Designing a minibinder against a bacterial diphosphokinase

The target is 2-amino-4-hydroxy-6-hydroxymethyldihydropteridine diphosphokinase from Actinomycetota.

Target sequence: MTDPQASSSAARAPVEVALSLGANLGERLAALQRAIDVITADPAVQAVSVSAVYETDPVGGPEQPDYLNAVLLIRTTLVPVEVLALAHLAEQDLHRTREVRWGARTLDVDVINYGDIVSDDPALTLPHPRAAERAFVLIPLLDAAGDAGLAGIPTPASKLLAALPTADVAGVRRREDLALTIDTRA

Starting binder: MSEKQRYYSEMVRGLLAYYERKMPEHADELAEILAAWERGEADRQLELLDRLEPDFDNSYIAELVERFRQ

Modelled complex:
């Protein structure tokens, strides 16, 4: 069960995966909900929990609209490359099936961890190389998964947050008026 | 093929096979794309994928192919 490259045999034990979701353009909440719906529609995926919705100051650039951020926790029998493919499909769903054309992305779906698997591959880095440095990941992660840590990120999120600049943490604000939904029944 | 190339080849194959299952409306085309990849025709595979949906973003597959070639 710890072999990430296990065969494609049908009976794998499920693995817990945390996904970070972000949207900063257009109908931001609807984009997050659509990504959740796409991800959890896969029969190999079970939704476990979803965080509250957070509004986040944009990082690393000229003035941009604020992000909405959330974390989705799932359990899945998909292998790591399939989880990345599913995240990719969720990001693209608005472009593929809707009026939106190629251009700046309005939705990001990042894989935070895949169980306790560690990978140094630049195309499949696990755990996510910057999740522990991002308040907009850590705050919703604490909400969705609690402070015990993730299998692949053993340091508690509260401890990681304490090490971040106060401004980064202050830039992440809970949106009590917004909610995301999951169906936890398989 | 090097161990690195083998690794990225398996990732591309896995991704294309997964997309084939997830997009049944394109299953025949994705099967052709996977077959081109299996024959070592990386440029042909990307060309076919680009034609599948003009608005489909194949940037992740293209990144994997680039790493395969390095």
């Amino acid at each position: 069960m710890t072999d990430p490259q296990a065969s494609s045999s049908a009976a794998r034990a499920p693995v817990e995966v945390a996904l970070s979701l972000g949207a900063n353009l257009g109908e931001r909440l609807a984009a997050l909900q659509r990504a959740i719906d796409v991800i959890t529609a896969d029969p190999a995926v079970q939704a476990v929990s979803v965080s509250a919705v957070y509004e986040t100051d944009p990082v690393g650039g000229p003035e941009q609209p604020d992000y909405l951020n959330a974390v989705l926790l799932i359990r899945t029998t998909l292998v790591p490359v399939e989880v990345l493919a599913l995240a990719h499909l969720a990001e693209q769903d608005l472009h593929r099936t809707r009026e939106v054309r190629w251009g700046a992305r309005t939705l990001d779906v990042d894989v935070i961890n895949y169980g306790d698997i560690v990978s140094d591959d630049p195309a499949l880095t696990l755990p996510h190389p910057r999740a522990a440095e991002r308040a907009f990941v850590l705050i919703p992660l604490l909400d969705a998964a609690g402070d015990a840590g993730l299998a692949g990120i053993p340091t508690p999120a509260s401890k990681l947050l304490a090490a971040l600049p106060t401004a980064d943490v202050a830039g992440v604000r809970r949106r009590e008026d917004l909610a995301l939904t999951i169906d936890t029944r398989a | 093929m090097s161990e690195k190339q083998r690794y990225y080849s398996e990732m591309v194959r896995g991704l294309l096979a997964y997309y084939e299952r997830k997009m049944p409306e394109h299953a025949d085309e994705l099967a052709e794309i996977l077959a081109a990849w299996e024959r070592g025709e990386a440029d042909r595979q990307l060309e076919l994928l680009d034609r599948l949906e003009p608005d489909f973003d194949n940037s992740y597959i293209a990144e994997l192919v680039e790493r395969f070639r390095q």

All structures and binding outcomes here are computer predictions, not measurements.

The starting binder is our first working design, and the first variant mutates it with E25I and D57G. Both sit in loops: E25 forms a salt bridge with target R96, while D57 rests against target Q92 and W102, its backbone hydrogen-bonding to Q92. The predicted effect is strongly unfavorable for binding. No reliable placement emerges, perhaps because a charge pair is lost and glycine loosens its loop.

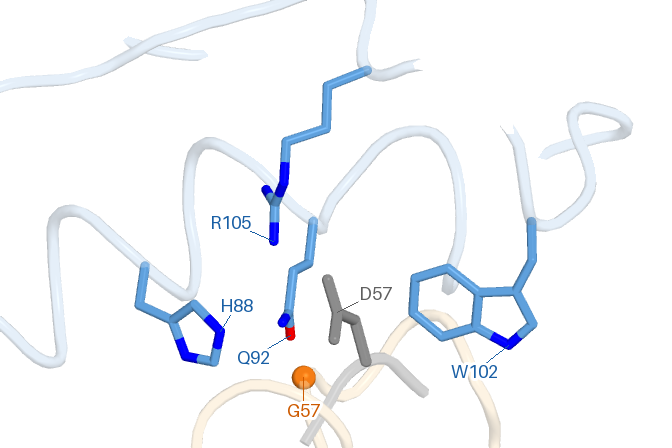
D57G, laid onto the earlier pose near target Q92 and W102, with the old side chain gray, the new residue orange and target residues blue. Throughout, dashed lines are the polar contacts of just the one model drawn; the text counts only contacts that most of the models share.

Next come Y18F and F56Y. In helix 1, Y18 hydrogen-bonds to target D42 and lies against E82, A85 and L86; loop residue F56 grazes target Q92. For this pair, predicted binding is steady, and neither is kept. F18 loses the hydrogen bond but retains the packing and adds target L78, while Y56 settles against Q92. The hydroxyl at position 18 appears dispensable.

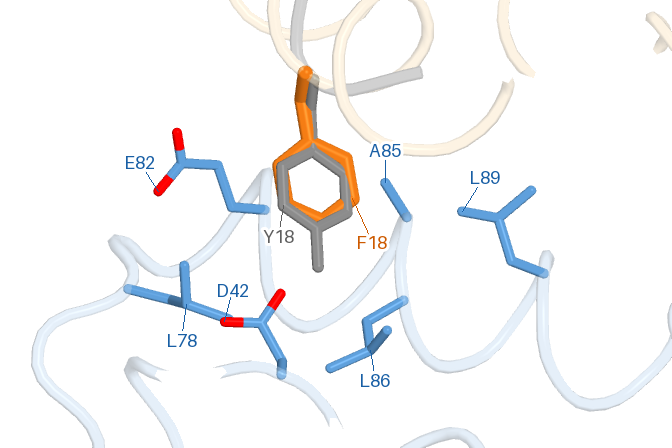
Y18F among target D42, L78, E82, A85 and L86.

R21D and M23Y alter a helix 1 salt bridge to target E82 and a loop contact with target L89. Following these mutations, the target is expected to be bound far worse than by the working design. The complex is uncertain, but aspartate may repel E82, and tyrosine may fit poorly where methionine could bend.

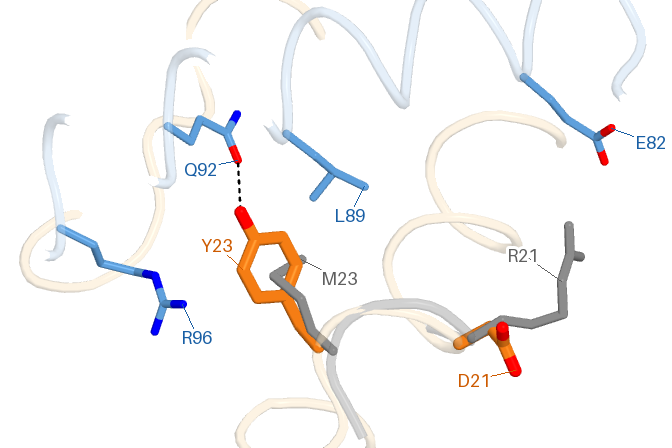
R21D and M23Y near target E82, L89 and R96.

Y8V replaces a helix 1 tyrosine that packs against and hydrogen-bonds to target D121, and R67Y replaces a helix 4 arginine lying on target P122. With both in place, predicted binding falls. The new contacts cannot be trusted, though valine plainly lacks tyrosine's reach and hydroxyl, which could contribute.

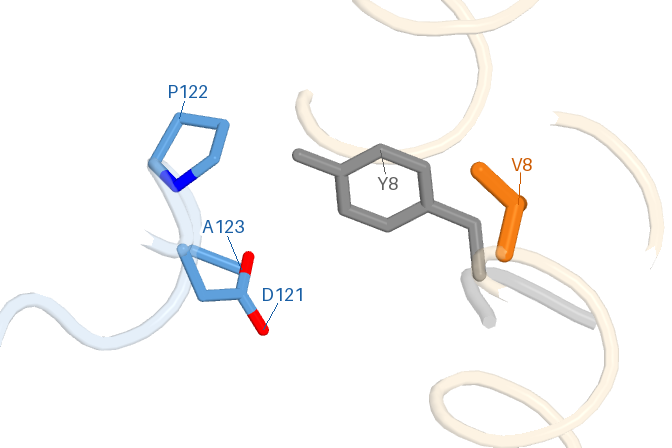
Y8V beside target D121, P122 and A123.

M23D and R67L change the residues touching target L89 and P122, respectively. Versus the working design, this variant is predicted to bind worse. It has no dependable pose. A charge beside the nonpolar L89 is a plausible cost, but the two mutations cannot be separated.

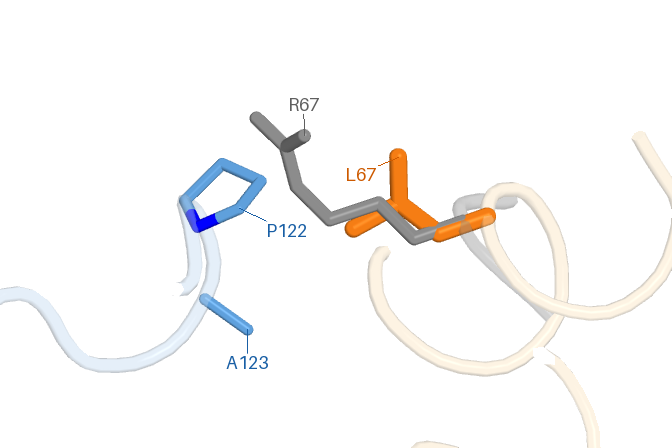
R67L near target P122 and A123.

F56M and F68M replace two phenylalanines, one brushing target Q92 and the other, in helix 4, lacking stable target contact. The computed effect on binding is unfavorable. The placement becomes uncertain, and such sparse original contacts do not explain why; the rings might support the binder's own fold.

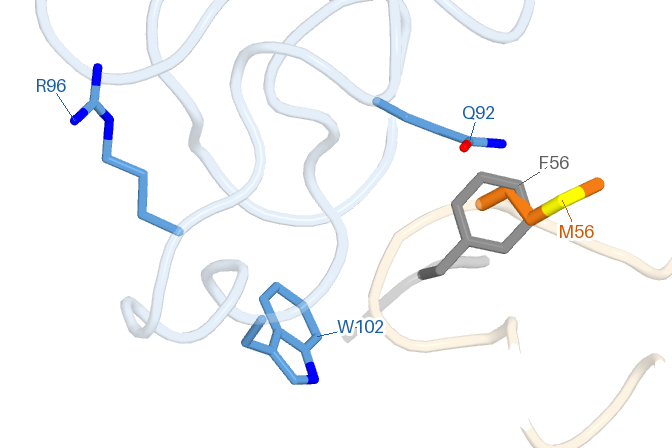
F56M near target Q92, R96 and W102.

Now consider L15F and Y60F. In helix 1, L15 touches target A85. In helix 4, Y60 lies on target L84 and H88 and hydrogen-bonds to the backbone of A123. For this pair, predicted binding is much higher, and the variant becomes the working design. F15 spans target V81, A85 and H88, while F60 keeps L84 and H88 and trades its hydrogen bond for packing on A123. Binder Y18 also gains target L78, and binder F56 gains target R96. Fuller nonpolar coverage of the target helix probably helps, although neither mutation can be credited alone.

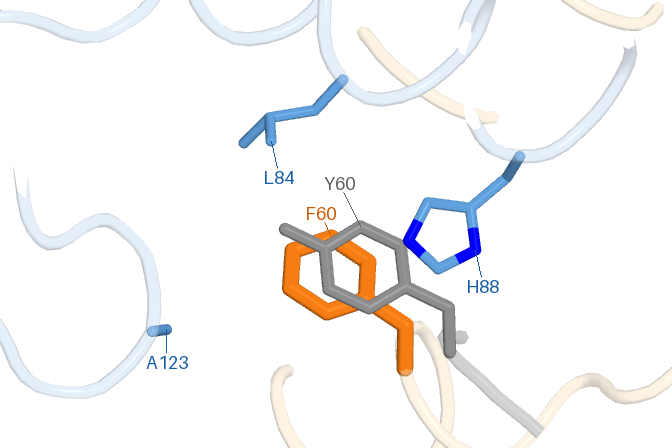
Y60F with target L84, H88 and A123.

Y18E removes the ring that bonds to target D42 and covers L78, E82, A85 and L86, while M23W enlarges a residue now touching target L89 and R96. After these mutations, the target is predicted to be held far more weakly. No clear pose results. Glutamate would face two target acids, and tryptophan may crowd the loop.

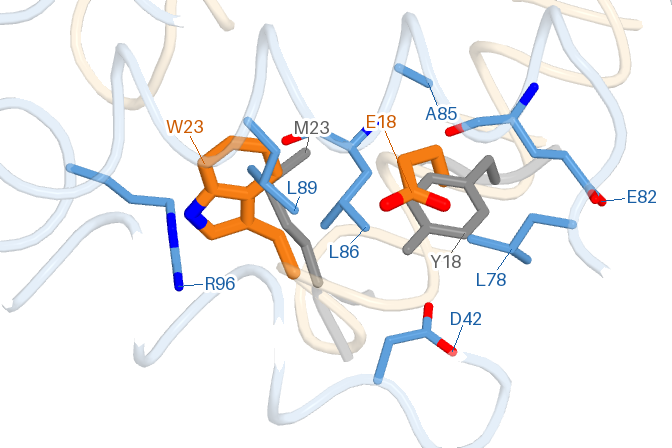
Y18E and M23W, laid onto the earlier pose near target D42, E82, L89 and R96.

In the variant with M11V and E63G, the original helix 1 methionine contacts target P4, V81 and L124, and the helix 4 glutamate skims target P122 and A123. With these changes, modelled binding falls sharply. V11 retains only V81, and G63 makes no lasting contact. Binder F15 gains target L84, but binder Y8, F56 and F60 each lose some packing. Valine may be too short, and glycine may destabilize helix 4.

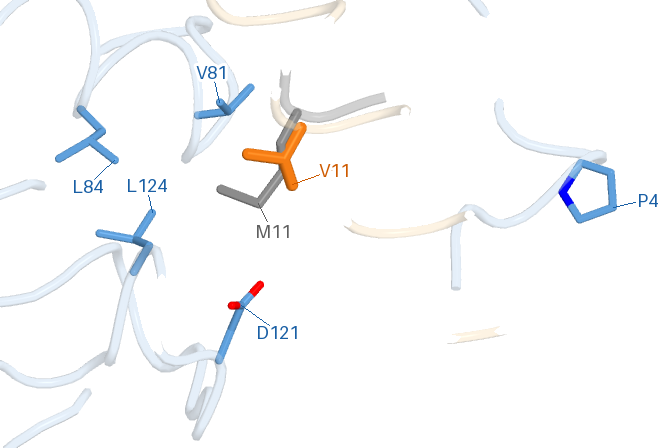
M11V among target P4, V81 and L124.

Y8N and R67I change the partners of target D121 and P122. Compared with the working design, the variant is predicted to bind far worse. N8 scarcely reaches D121, I67 has no stable contact, and the binder shifts. Despite new packing elsewhere, binder Y7, M11 and M23 lose their packing on target D121, L124 and L89, respectively. The longer original side chains may help hold the binder in position.

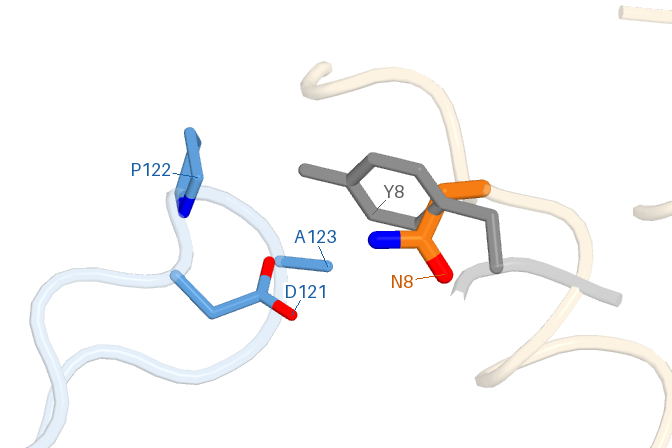
Y8N beside target D121, P122 and A123.

F15M replaces the ring on target V81, A85 and H88, and K22A shortens a helix 1 lysine that pairs with target D42 and touches L89. The predicted effect is neutral, so F15 and K22 stay. M15 keeps V81 and A85, while A22 loses the salt bridge and only grazes L89. Neither the ring nor that bridge seems essential, unless the mutations offset each other.

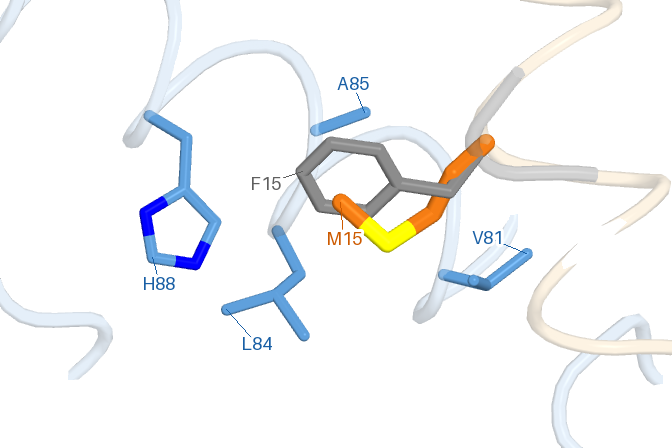
F15M against target V81, A85 and H88.

M11D and F56K introduce charges where methionine meets target P4, V81 and L124 and phenylalanine meets target L89, Q92 and R96. For this variant, computed binding is much lower. Its position is unresolved. Burying aspartate among nonpolar residues is probably costly, and lysine may repel R96.

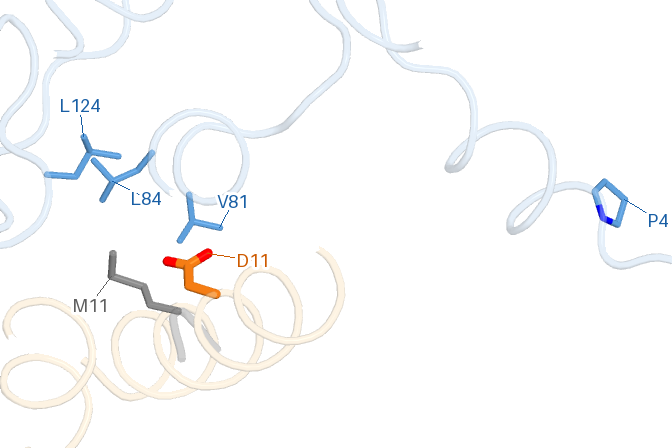
M11D near target P4, V81 and L124.

Y18W and Y19L alter neighbors in helix 1: Y18 bonds to target D42 and covers the patch around L86, and Y19 lies on target A85 and L89. Following these mutations, the target is expected to be bound far less well. There is no trustworthy pose to inspect, but tryptophan could be too bulky, or leucine could cover too little.

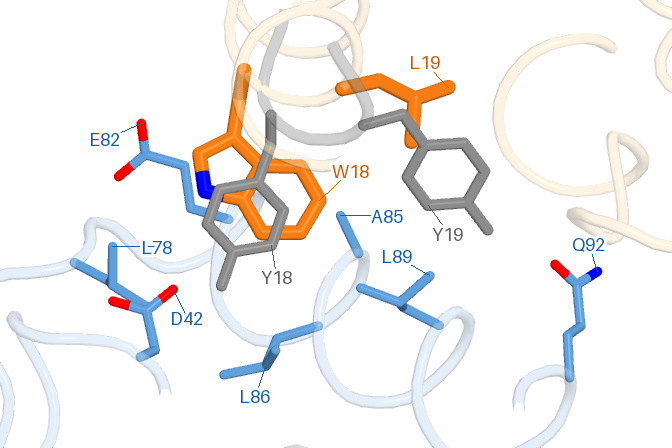
Y18W and Y19L near target D42, A85, L86 and L89.

K22R and E38D both preserve charge. K22 pairs with target D42 and touches L89, whereas binder E38, in helix 2, has no persistent target contact. With both in place, predicted binding rises, and both enter the working design. R22 keeps the lysine's contacts and adds a hydrogen bond to the backbone of target V38, while binder Y18 gains packing on D42. Binder D38 still makes no steady contact, so arginine's extra hydrogen-bond donors are the likelier explanation, though it is not tested alone.

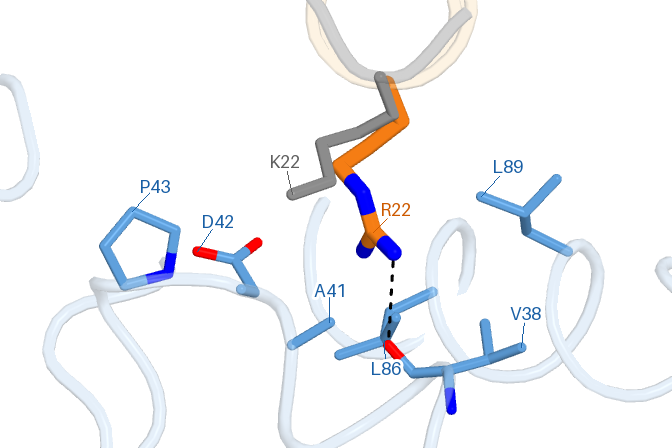
K22R with target V38, D42 and L89.

Y8H changes the ring bonded to target D121, and D55N neutralizes a loop residue resting on target H95. Versus the working design, this variant is predicted to bind far worse. H8 preserves the D121 contacts, but binder Y7 loses its hydrogen bond there. N55 only brushes target Q92, H95 and R96, and binder E53 and F56 lose their packing on R96. Weakening at either site may outweigh the packing gained elsewhere.

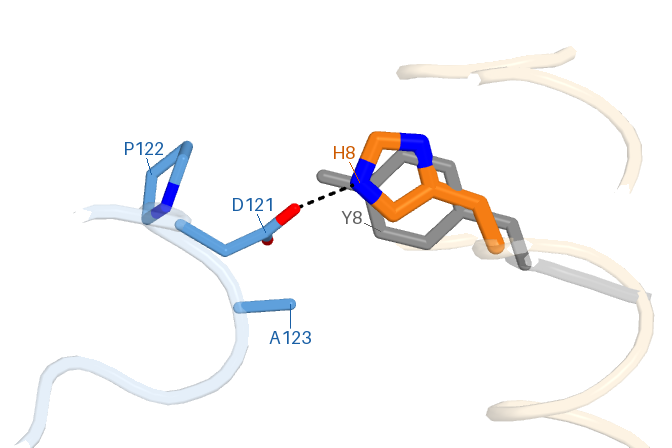
Y8H beside target D121, P122 and A123.

M11L and R67L put leucine where methionine touches target V81 and L124 and arginine touches target P122. The modelled effect is unfavorable for binding. L11 loses L124, although L67 contacts both P122 and A123. Binder D57 gains a salt bridge to target R105, while binder D55 and F56 lose packing on target H95 and R96. Like valine, leucine may lack the reach needed at position 11.

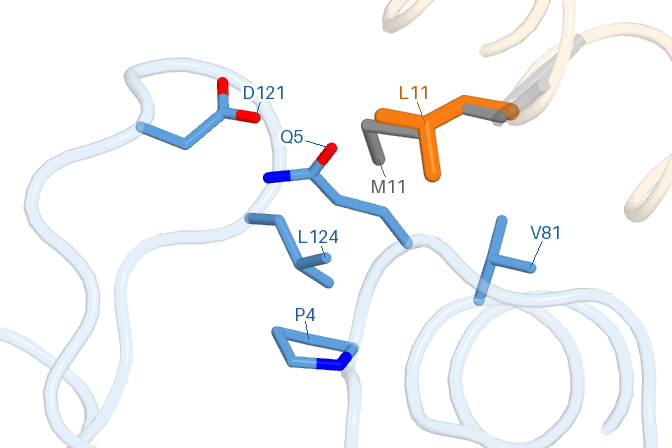
M11L near target V81 and L124.

G14D adds a side chain where helix 1 lightly meets target V81 and E82, and Y18L replaces the ring that packs near them and bonds to target D42. For this pair, predicted binding is about level, and the working design stands. L18 still covers target L78, E82, A85 and L86, again suggesting that packing matters more than the hydroxyl. D14 sits near the like-charged E82, and binder R21 switches its salt bridge from E82 to D42, perhaps compensating.

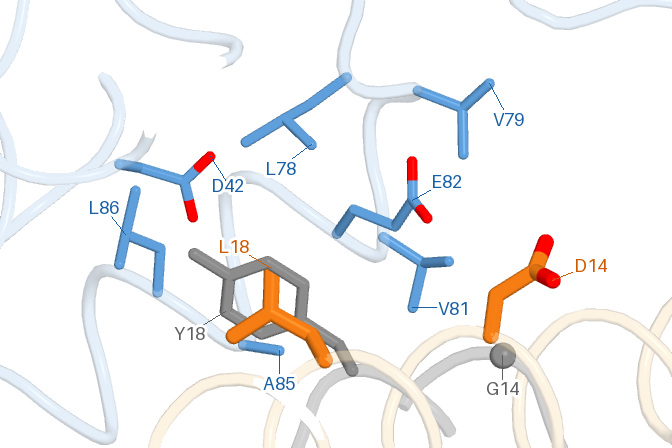
G14D and Y18L among target D42, V81, E82 and L86.

S9R and G14V both lie in helix 1, where S9 has no stable target contact and G14 skims target V81 and E82. Following these mutations, the target is predicted to be bound better, and both are kept. V14 packs against V81 and E82, while R9 finds no steady partner. Valine probably fills a gap, although replacing either original residue could also stabilize the helix.

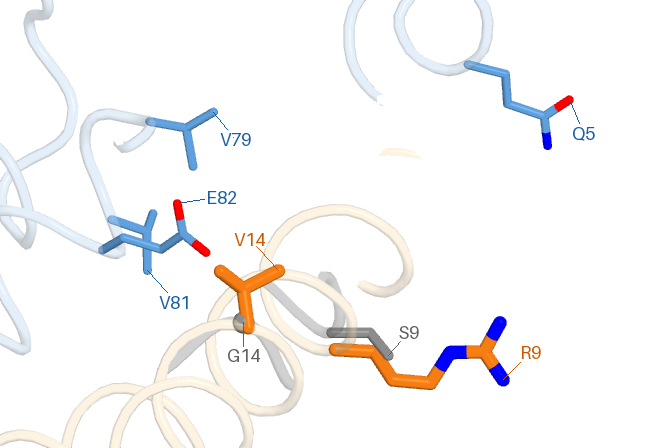
S9R and G14V with target Q5, V79, V81 and E82.

This last variant is the best overall. It carries S9R, G14V, L15F, K22R, E38D and Y60F, has a confidently modelled interface, and is predicted to bind far better than the start.

Final binder: MSEKQRYYREMVRVFLAYYERRMPEHADELAEILAAWDRGEADRQLELLDRLEPDFDNSFIAELVERFRQ

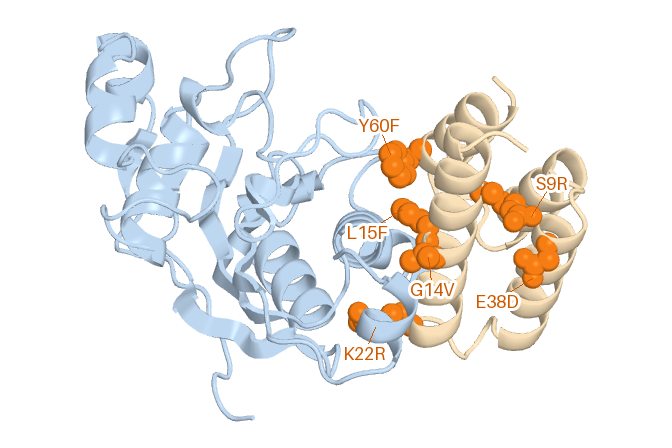
The final complex, with the target pale blue, the binder pale orange and side chains that differ from the start as orange spheres.

The predictions favor a nonpolar binder face over the target helix from V81 to L89: a long methionine at binder position 11, valine at 14, and phenylalanines at 15 and 60, supported by Y19 and M23. Methionine appears tolerable at 15, and position 18 accepts tyrosine, phenylalanine or leucine. Around this face, the favored design uses Y7 and Y8 to hydrogen-bond to target D121, R21 to pair with target E82, and R22 to reach target D42 and the V38 backbone. Binder E25, D55, F56 and D57 engage the target from Q92 to R98, and binder R67 rests on target P122.

Because the mutations come in pairs, the warnings are tentative. The predictions discourage acids at binder positions 11, 18, 21 and 23, tryptophan at 18, large rings at 23, and lysine or methionine at 56. They also disfavor glycine at 57 or 63, removing the loop charges at 25 or 55, and shortening the side chains at 8, 11 or 67.